Designing a nanobody against an HPr family phosphocarrier protein

The surface we are covering is a mostly helical face of an HPr family phosphocarrier protein from Myxococcia, with a hydrophobic middle and a polar, charged rim. Every structure and every statement about binding here is a computer prediction, and nothing has been measured in the laboratory.

The target sequence: MTEEDPEPPNRNASDCQQVFSVGWVRGLHLRPVKQIVQIAKSFQSKITLIKDGKEANGKSPMSILMLESPAHTEILVRASGEDAEAAVLAVGAIIEARK

The starting nanobody: QVQLVESGGGLVQAGGSLRLSCAASGRNFIPLFMGWFRQAQGKEREFVATIIWRVDKIYYTNSVKGRFTISRDDATNTVYLQMNSLKPEDTAIYYCAALVTLIPPGSRDGDVPLYWGQGTQVTVSS

Predicted complex (target, then binder):
Amino acid sequence: MTEEDPEPPNRNASDCQQVFSVGWVRGLHLRPVKQIVQIAKSFQSKITLIKDGKEANGKSPMSILMLESPAHTEILVRASGEDAEAAVLAVGAIIEARK
Amino acid sequence: QVQLVESGGGLVQAGGSLRLSCAASGRNFIPLFMGWFRQAQGKEREFVATIIWRVDKIYYTNSVKGRFTISRDDATNTVYLQMNSLKPEDTAIYYCAALVTLIPPGSRDGDVPLYWGQGTQVTVSS
């Protein structure tokens, strides 16, 4: 028997993550970052963007800019909370825009 | 350039139903995301329901699953929220939100604006 619970305690959208490719020709510059932050703040979930192991708070424009994400960069969007699935997809839609 | 017009709010007794609608009007845009958020008095705005437009995927916050149904009409770029089995805790201003891609001319990298409606009040009395 492993030390972990054999049945996960949370099968609902408490945690969700998906990889998105940056579609913006100039990368995640201030304009897409502001849009990401604006929609992210409308969700209750904690939202994290991850590039190459570096983490950014999805509700902080400066945090996201510090990732320095040019076009075609793969960004893992992770969210935890009641609305995590919708949050991941809304943020991901912005990341992938203008492919 | 895009306007969102909500309608259908009102006062209803607990257990009742309301249907909200939100029409996105304007030219030269494609919706990416249309959905509903709500804000109760003294609280932060919270997600309710959305359609990811291109793939027709639908998501709900857990507190409304099984009671609310979101739907769309592609001909009019309209999203609806059917709210059944309403509870006093559903009382809030309901806002429509739309994330769109603007189409030429002037559509360049960065032209993915987010629009909000003015809100429609939903009040559920016991």

Numbering runs sequentially along each chain, without an antibody scheme. At the outset, binder F33, F37, F47, L99 and L114 cover target I39, F43, A86, A90 and I94. Binder CDR2 lies against target L89, while CDR3 reaches target W24, R26 and R31. Each trial mutates the current lead, the best design so far, and is compared with it.

Trial 1. We begin in CDR3 with S107K+V112M. S107 has no steady contact, while V112 packs against target W24 and A97 and hydrogen-bonds through its backbone to target Q35. The variant is inferior by the score. It cannot be placed on the target with confidence, so no contacts explain why.

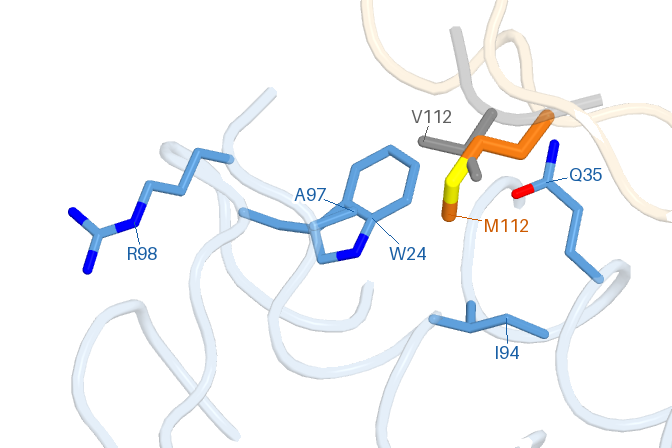
V112M near target W24, Q35 and A97, with the old side chain gray, the new one orange and target residues blue. In every panel, a dashed line is a polar contact in that particular model; only those that persist from model to model count as bonds in the text.

Trial 2. R54K+V112S changes the same valine, along with a CDR2 arginine that has no steady partner. The pair is predicted to be highly beneficial and becomes the current lead. K54 forms a salt bridge with target E96, and S112 touches target A97 and hydrogen-bonds to the backbone of target R98. Binder W116 gains a hydrogen bond to target Q38, although binder D111 loses its salt bridge to target R31. The new charge pair and a small polar residue at the rim may both contribute.

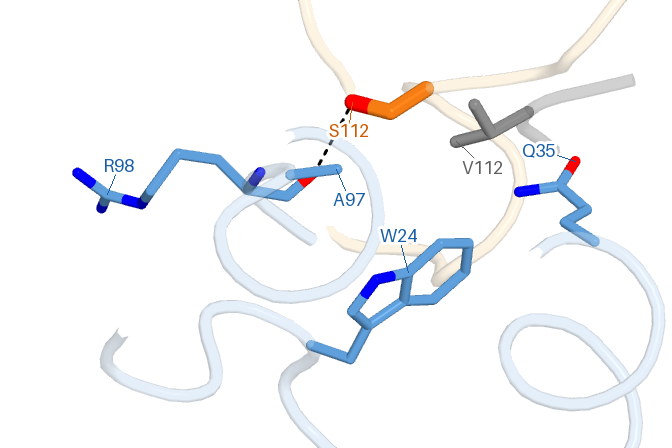
V112S beside target W24, Q35, A97 and R98.

Trial 3. Next comes L99F+D109N, in CDR3. L99 rests on target A93 and I94, and D109 forms a salt bridge with target R26. This design is superior by the score, so both mutations are carried forward. F99 extends the packing to target A97, and binder F33 now reaches target A93 and I94 too. N109 merely grazes target K99. Fuller coverage of the hydrophobic helix face plausibly outweighs the lost salt bridge.

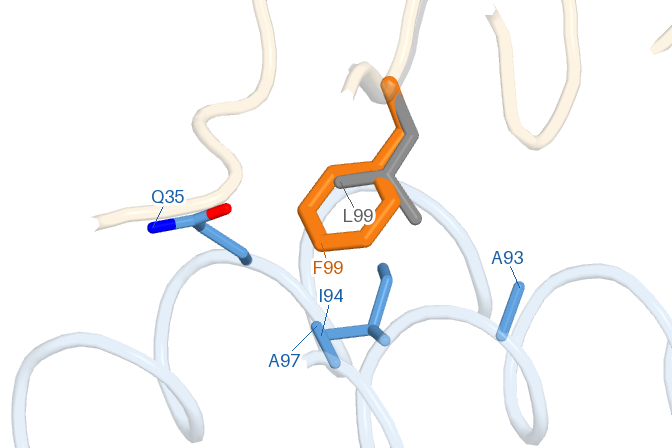
L99F against target A93, I94 and A97.

Trial 4. G110E+S112Y enlarges two lightly engaged residues: G110 brushes target R98 and K99, and S112 now only skims target Q35, A97 and R98. The prediction is neutral, and we keep the current lead. Y112 packs on target W24, but E110 finds no steady partner despite the basic residues nearby. There seems to be room here for a ring, with no net reward in this pairing.

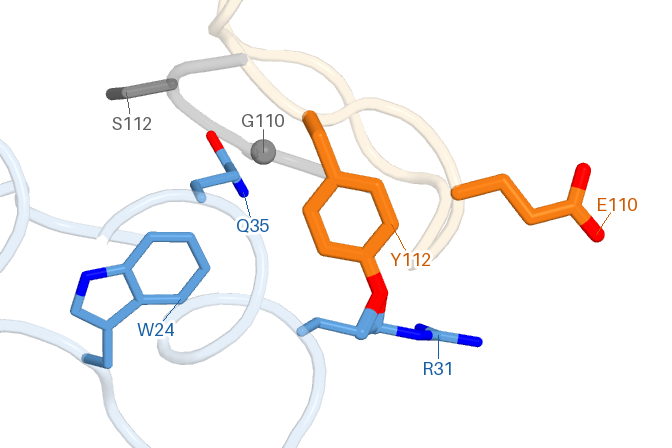
S112Y and G110E near target W24, R31 and Q35, with the old binder laid onto the new pose.

Trial 5. With F99W+S112Q, we replace the ring on target A93, I94 and A97 and the loosely held serine. The result is far inferior by the score, and no reliable pose emerges. Tryptophan may be too bulky for this site, but the glutamine could also be responsible.

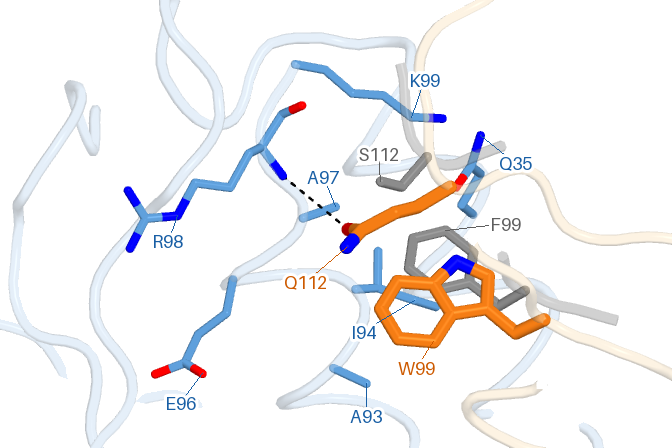
F99W and S112Q near target Q35, A93, I94 and A97.

Trial 6. Consider L32E+Y59A. In CDR1, L32 just reaches target A93; in CDR2, Y59 hydrogen-bonds to target E85 and lies across target E85, A86 and L89. The mutations are predicted to be very harmful. E32 has no steady contact, A59 retains only target A86, and the salt bridge from binder K54 to target E96 disappears. Losing the tyrosine's broad ring and its hydrogen bond is a likely cost.

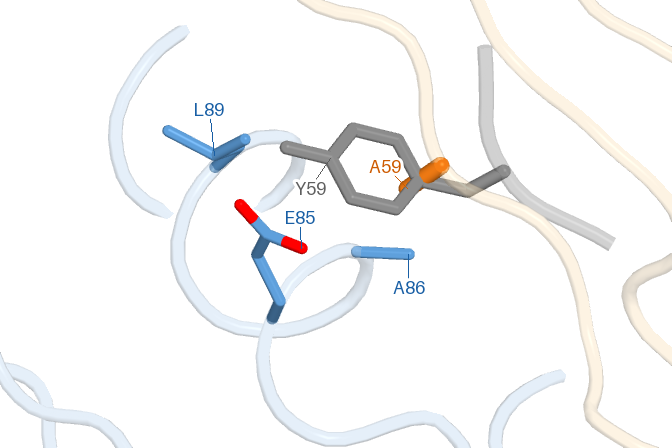
Y59A beside target E85, A86 and L89.

Trial 7. F99L+D111S puts leucine back in place of the ring on target A93, I94 and A97, and replaces an aspartate that, in the current lead, is again paired with target R31. The predicted effect is strongly deleterious. L99 misses target A97, binder F33 leaves target I94, and S111 only brushes target R31 and K99. Thinner packing and the missing salt bridge could each matter.

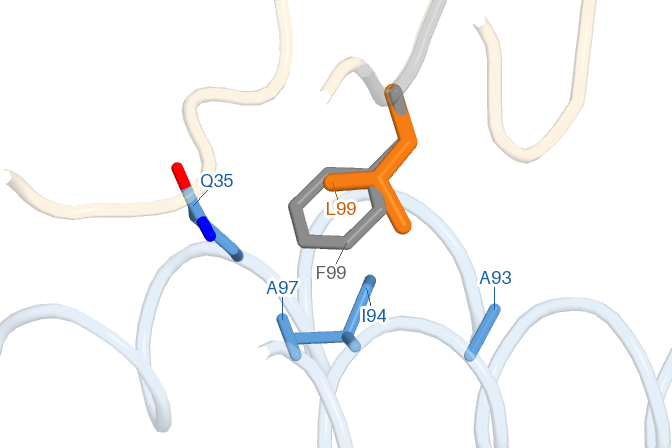
F99L beside target A93, I94 and A97.

Trial 8. In CDR2, K54R+V55T changes the lysine paired with target E96 and a valine that grazes target L89. By the score this is much inferior, and its placement is uncertain. Arginine made no steady contact in the starting design either, so positive charge alone may not suffice, though threonine's part is unknown.

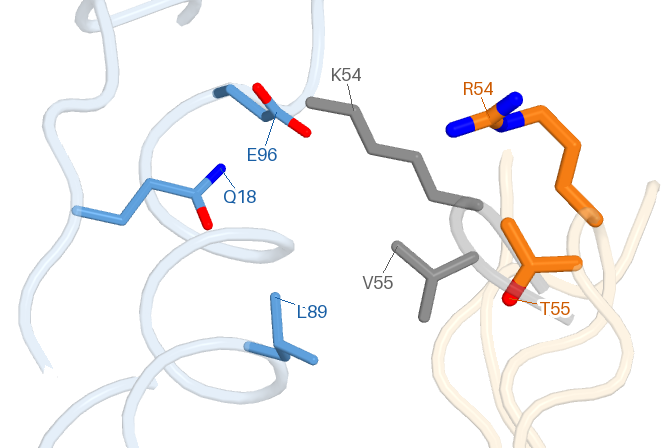
K54R and V55T near target L89 and E96, with the variant laid onto the earlier design's pose.

Trial 9. F99Y+G110S adds a hydroxyl to the ring on target A93, I94 and A97, and a side chain to the glycine near target R98 and K99. Together they are predicted to be very harmful. Y99 keeps the packing and even hydrogen-bonds to target Q35, while S110 brushes target R31. These contacts do not explain the drop; partly burying a hydroxyl, or restricting a flexible glycine, might.

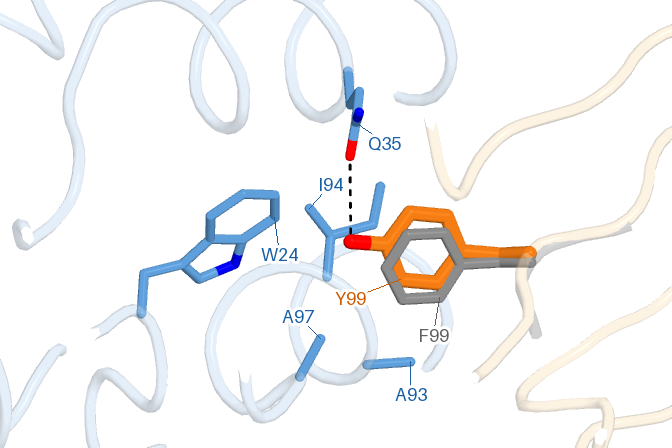
F99Y among target Q35, A93, I94 and A97.

Trial 10. F33D+Y59R puts charges in place of two aromatics. F33 covers target I39, A90, A93 and I94, and Y59 covers target E85, A86 and L89. The outcome is a strongly deleterious prediction, with no dependable pose. Aspartate is probably a poor match for such a hydrophobic patch, and the tyrosine's packing is at stake too.

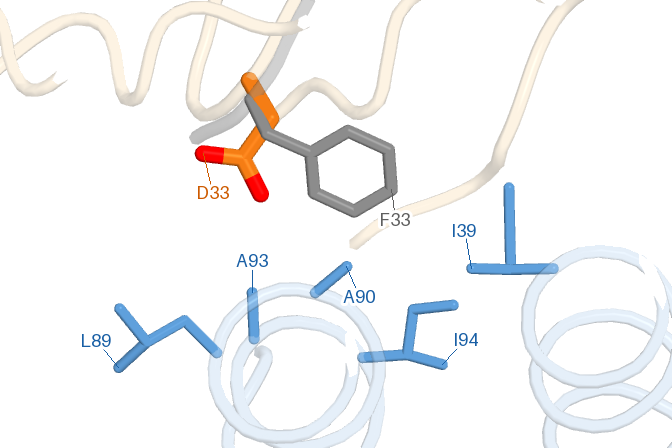
F33D near target I39, A90, A93 and I94, with the variant laid onto the earlier design's pose.

Trial 11. F99L+G110L places leucine both at the ring's site on target A93, I94 and A97 and at the glycine beside target R98 and K99. This is inferior by the score. L110 packs on target R98, and binder R45 gains a hydrogen bond to target S42. But as in trial 7, L99 falls short of target A97 and binder F33 loses target I94, suggesting that phenylalanine supports its neighbor's packing as well.

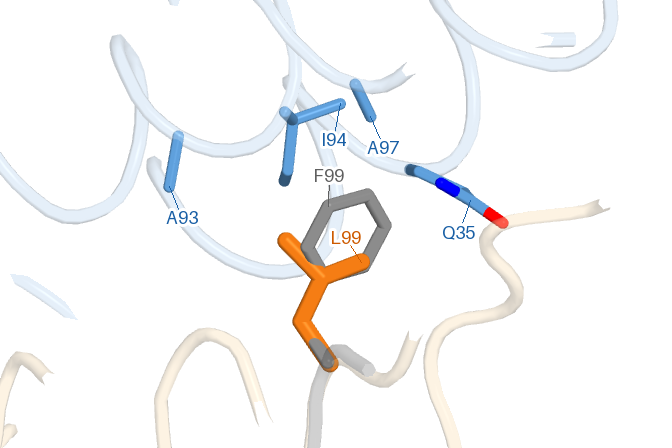
F99L near target Q35, A93, I94 and A97.

Trial 12. Now take N28T+P113Y. N28, in CDR1, has no steady contact, and P113, in CDR3, lightly touches target Q35. The pair is predicted to be helpful and gives us a new current lead. Y113 packs against target R31, and the backbone of binder S112 hydrogen-bonds to that same arginine. In the framework, R45 bonds to target S42 and F37 regains target F43. An aromatic ring suits arginine's flat, charged end, and T28 stays off the target, so the tyrosine is the likelier contributor, though it is not tested alone.

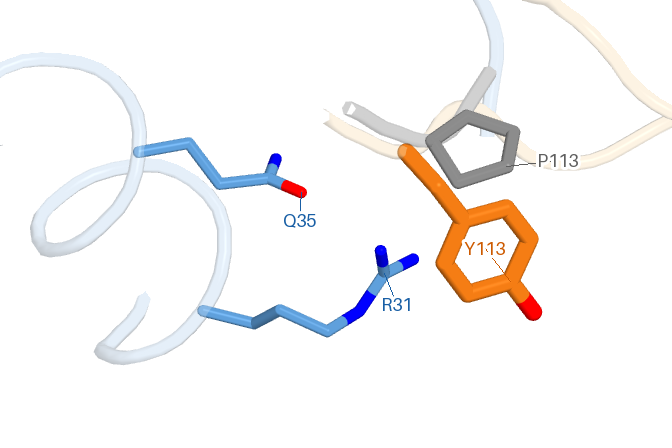
P113Y beside target R31 and Q35.

Trial 13. T50E+F99M alters a CDR2 threonine that skims target A86, and the ring on target A93, I94 and A97. The score rates it far inferior, and the complex cannot be modelled confidently. A glutamate close to the hydrophobic middle may be costly, as may a flexible chain replacing a flat ring.

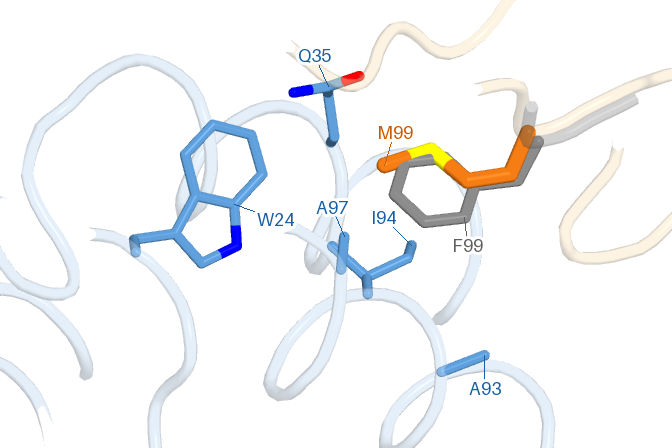
F99M near target A93, I94 and A97.

Trial 14. For Y59N+L114R, recall that Y59 sits on target E85, A86 and L89. L114 packs on target Q35, Q38 and I39, with a backbone hydrogen bond to that Q35. We get a very harmful prediction and no trustworthy pose. Both mutations trade a packing side chain for a more polar one, which probably suits neither site.

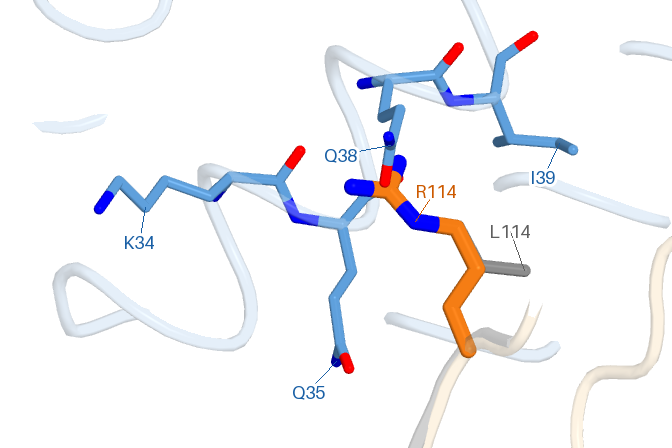
L114R near target Q35, Q38 and I39, with the variant laid onto the earlier design's pose.

Trial 15. F99Y+S112R changes the ring on target A93, I94 and A97, and a serine that now touches target W24 and bonds through its backbone to target R31. It is predicted to be highly deleterious. The binder shifts, with Y99 hydrogen-bonding to target E96 and R112 forming a salt bridge to it. Y99 keeps only target A93 of its old packing, and binder F33 leaves target I39 and I94. New polar bonds apparently cannot replace that hydrophobic coverage.

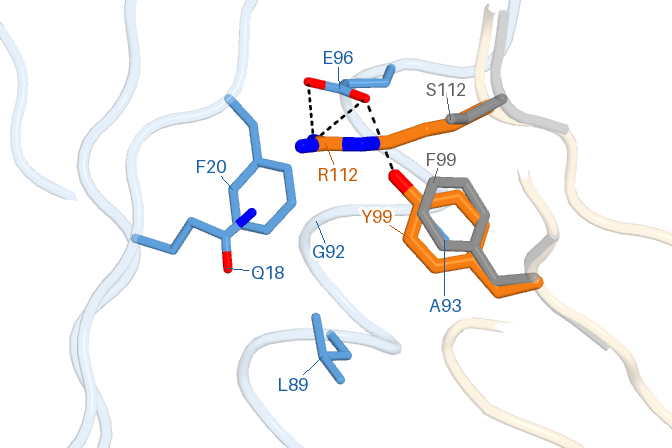
F99Y and S112R near target L89, A93 and E96, with the old binder laid onto the new pose.

Trial 16. V55I+N109Y involves two marginal contacts, V55 with target L89 and N109 with target R98 and K99. The change is predicted to be harmless but brings no gain, so the current lead stays. I55 packs on target L89, and Y109 has no steady partner. Both positions seem peripheral enough to accept larger side chains.

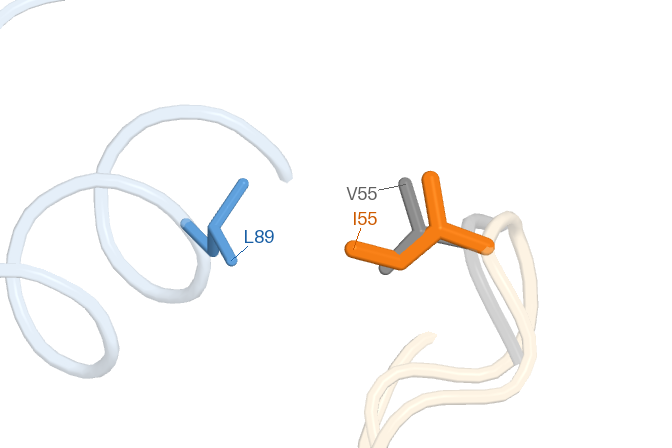
V55I beside target L89.

Trial 17. R108Y+L114Y brings tyrosines to an arginine with no steady contact and to the leucine on target Q35, Q38 and I39. The design is far inferior by the score. Y108 also finds no partner. Y114 keeps the backbone bond but now packs on target I39 and I94, while binder F33 loses that I94. The bonds from binder R45 to target S42 and from binder S112 to target R31 also go. The larger ring may be crowding the core.

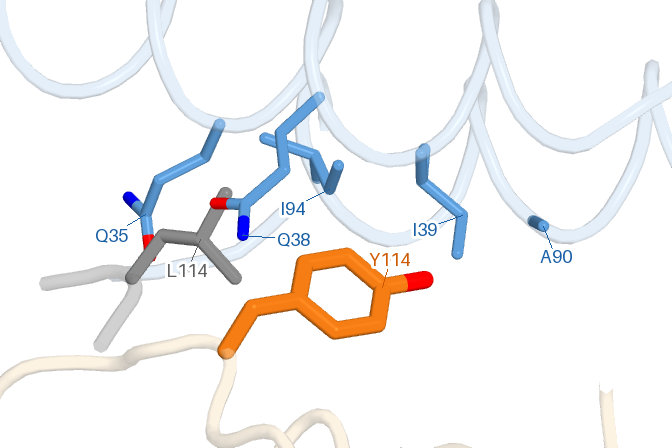
L114Y among target Q35, Q38, I39 and I94.

Trial 18. G110T+D111E replaces the glycine near target R98 and K99 and lengthens the acid paired with target R31. The prediction is severely deleterious, and the pose is unresolved. Since charge is preserved, the acid's reach or the loop's shape may be at fault.

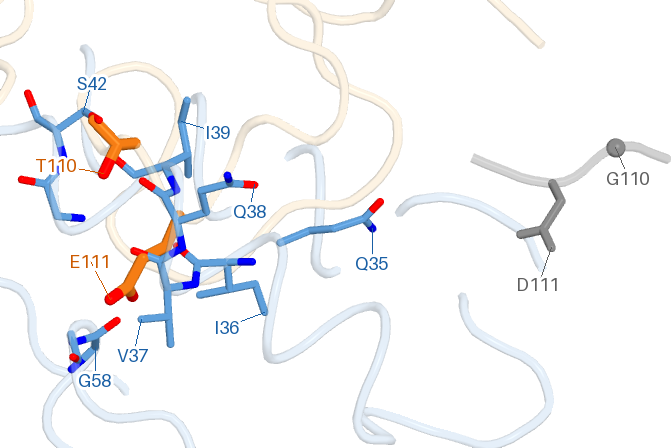
D111E and G110T near target Q35, Q38 and I39, with the variant laid onto the earlier design's pose.

Trial 19. D111S+S112F changes the salt bridge partner of target R31 and the neighboring serine on target W24. The combination is predicted to be harmful. F112 packs on target W24, A97 and R98 and keeps the backbone bond to target R31, but S111 only grazes target R31 and K99. The added packing apparently does not repay the lost salt bridge.

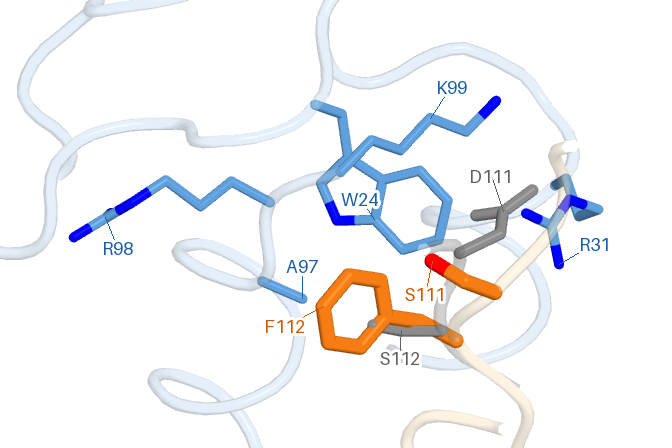
S112F and D111S near target W24, R31, A97 and R98.

The best design overall is the one from trial 12, carrying N28T+R54K+L99F+D109N+V112S+P113Y. It is far superior to the start by the score, and its interface is predicted with confidence.

Its sequence: QVQLVESGGGLVQAGGSLRLSCAASGRTFIPLFMGWFRQAQGKEREFVATIIWKVDKIYYTNSVKGRFTISRDDATNTVYLQMNSLKPEDTAIYYCAAFVTLIPPGSRNGDSYLYWGQGTQVTVSS

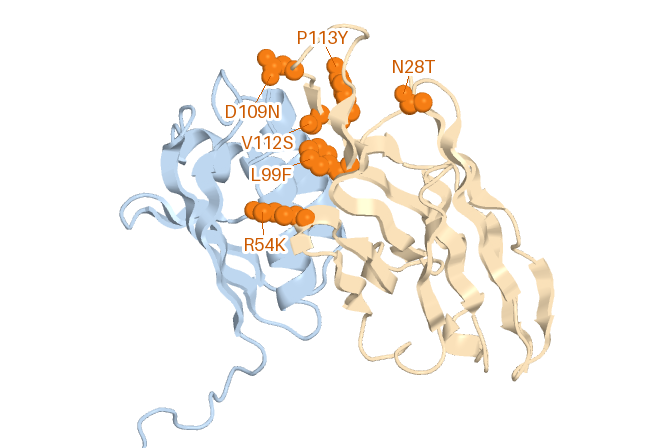
The whole final complex, with the target pale blue, the binder pale orange and side chains that differ from the start as orange spheres.

So what does this target want? Mutations came in pairs, so single positions remain inferences. The predictions favor a closely fitted hydrophobic core: binder F33 and F99 over target A93 and I94, L114 on target I39, and framework F37 and F47 around target F43. Binder Y59 adds a ring on target A86 and L89 and a hydrogen bond to target E85, while framework R45 and W116 bond to target S42 and Q38.

At the rim, they favor binder lysine 54 facing target E96, and binder aspartate 111 and tyrosine 113 meeting target R31. A small serine serves at binder position 112, and positions 55 and 109 appear tolerant. They disfavor charges in the core, replacing binder F99, Y59, L114 or D111, even with a close relative where one is tried, and trading hydrophobic coverage for extra polar bonds.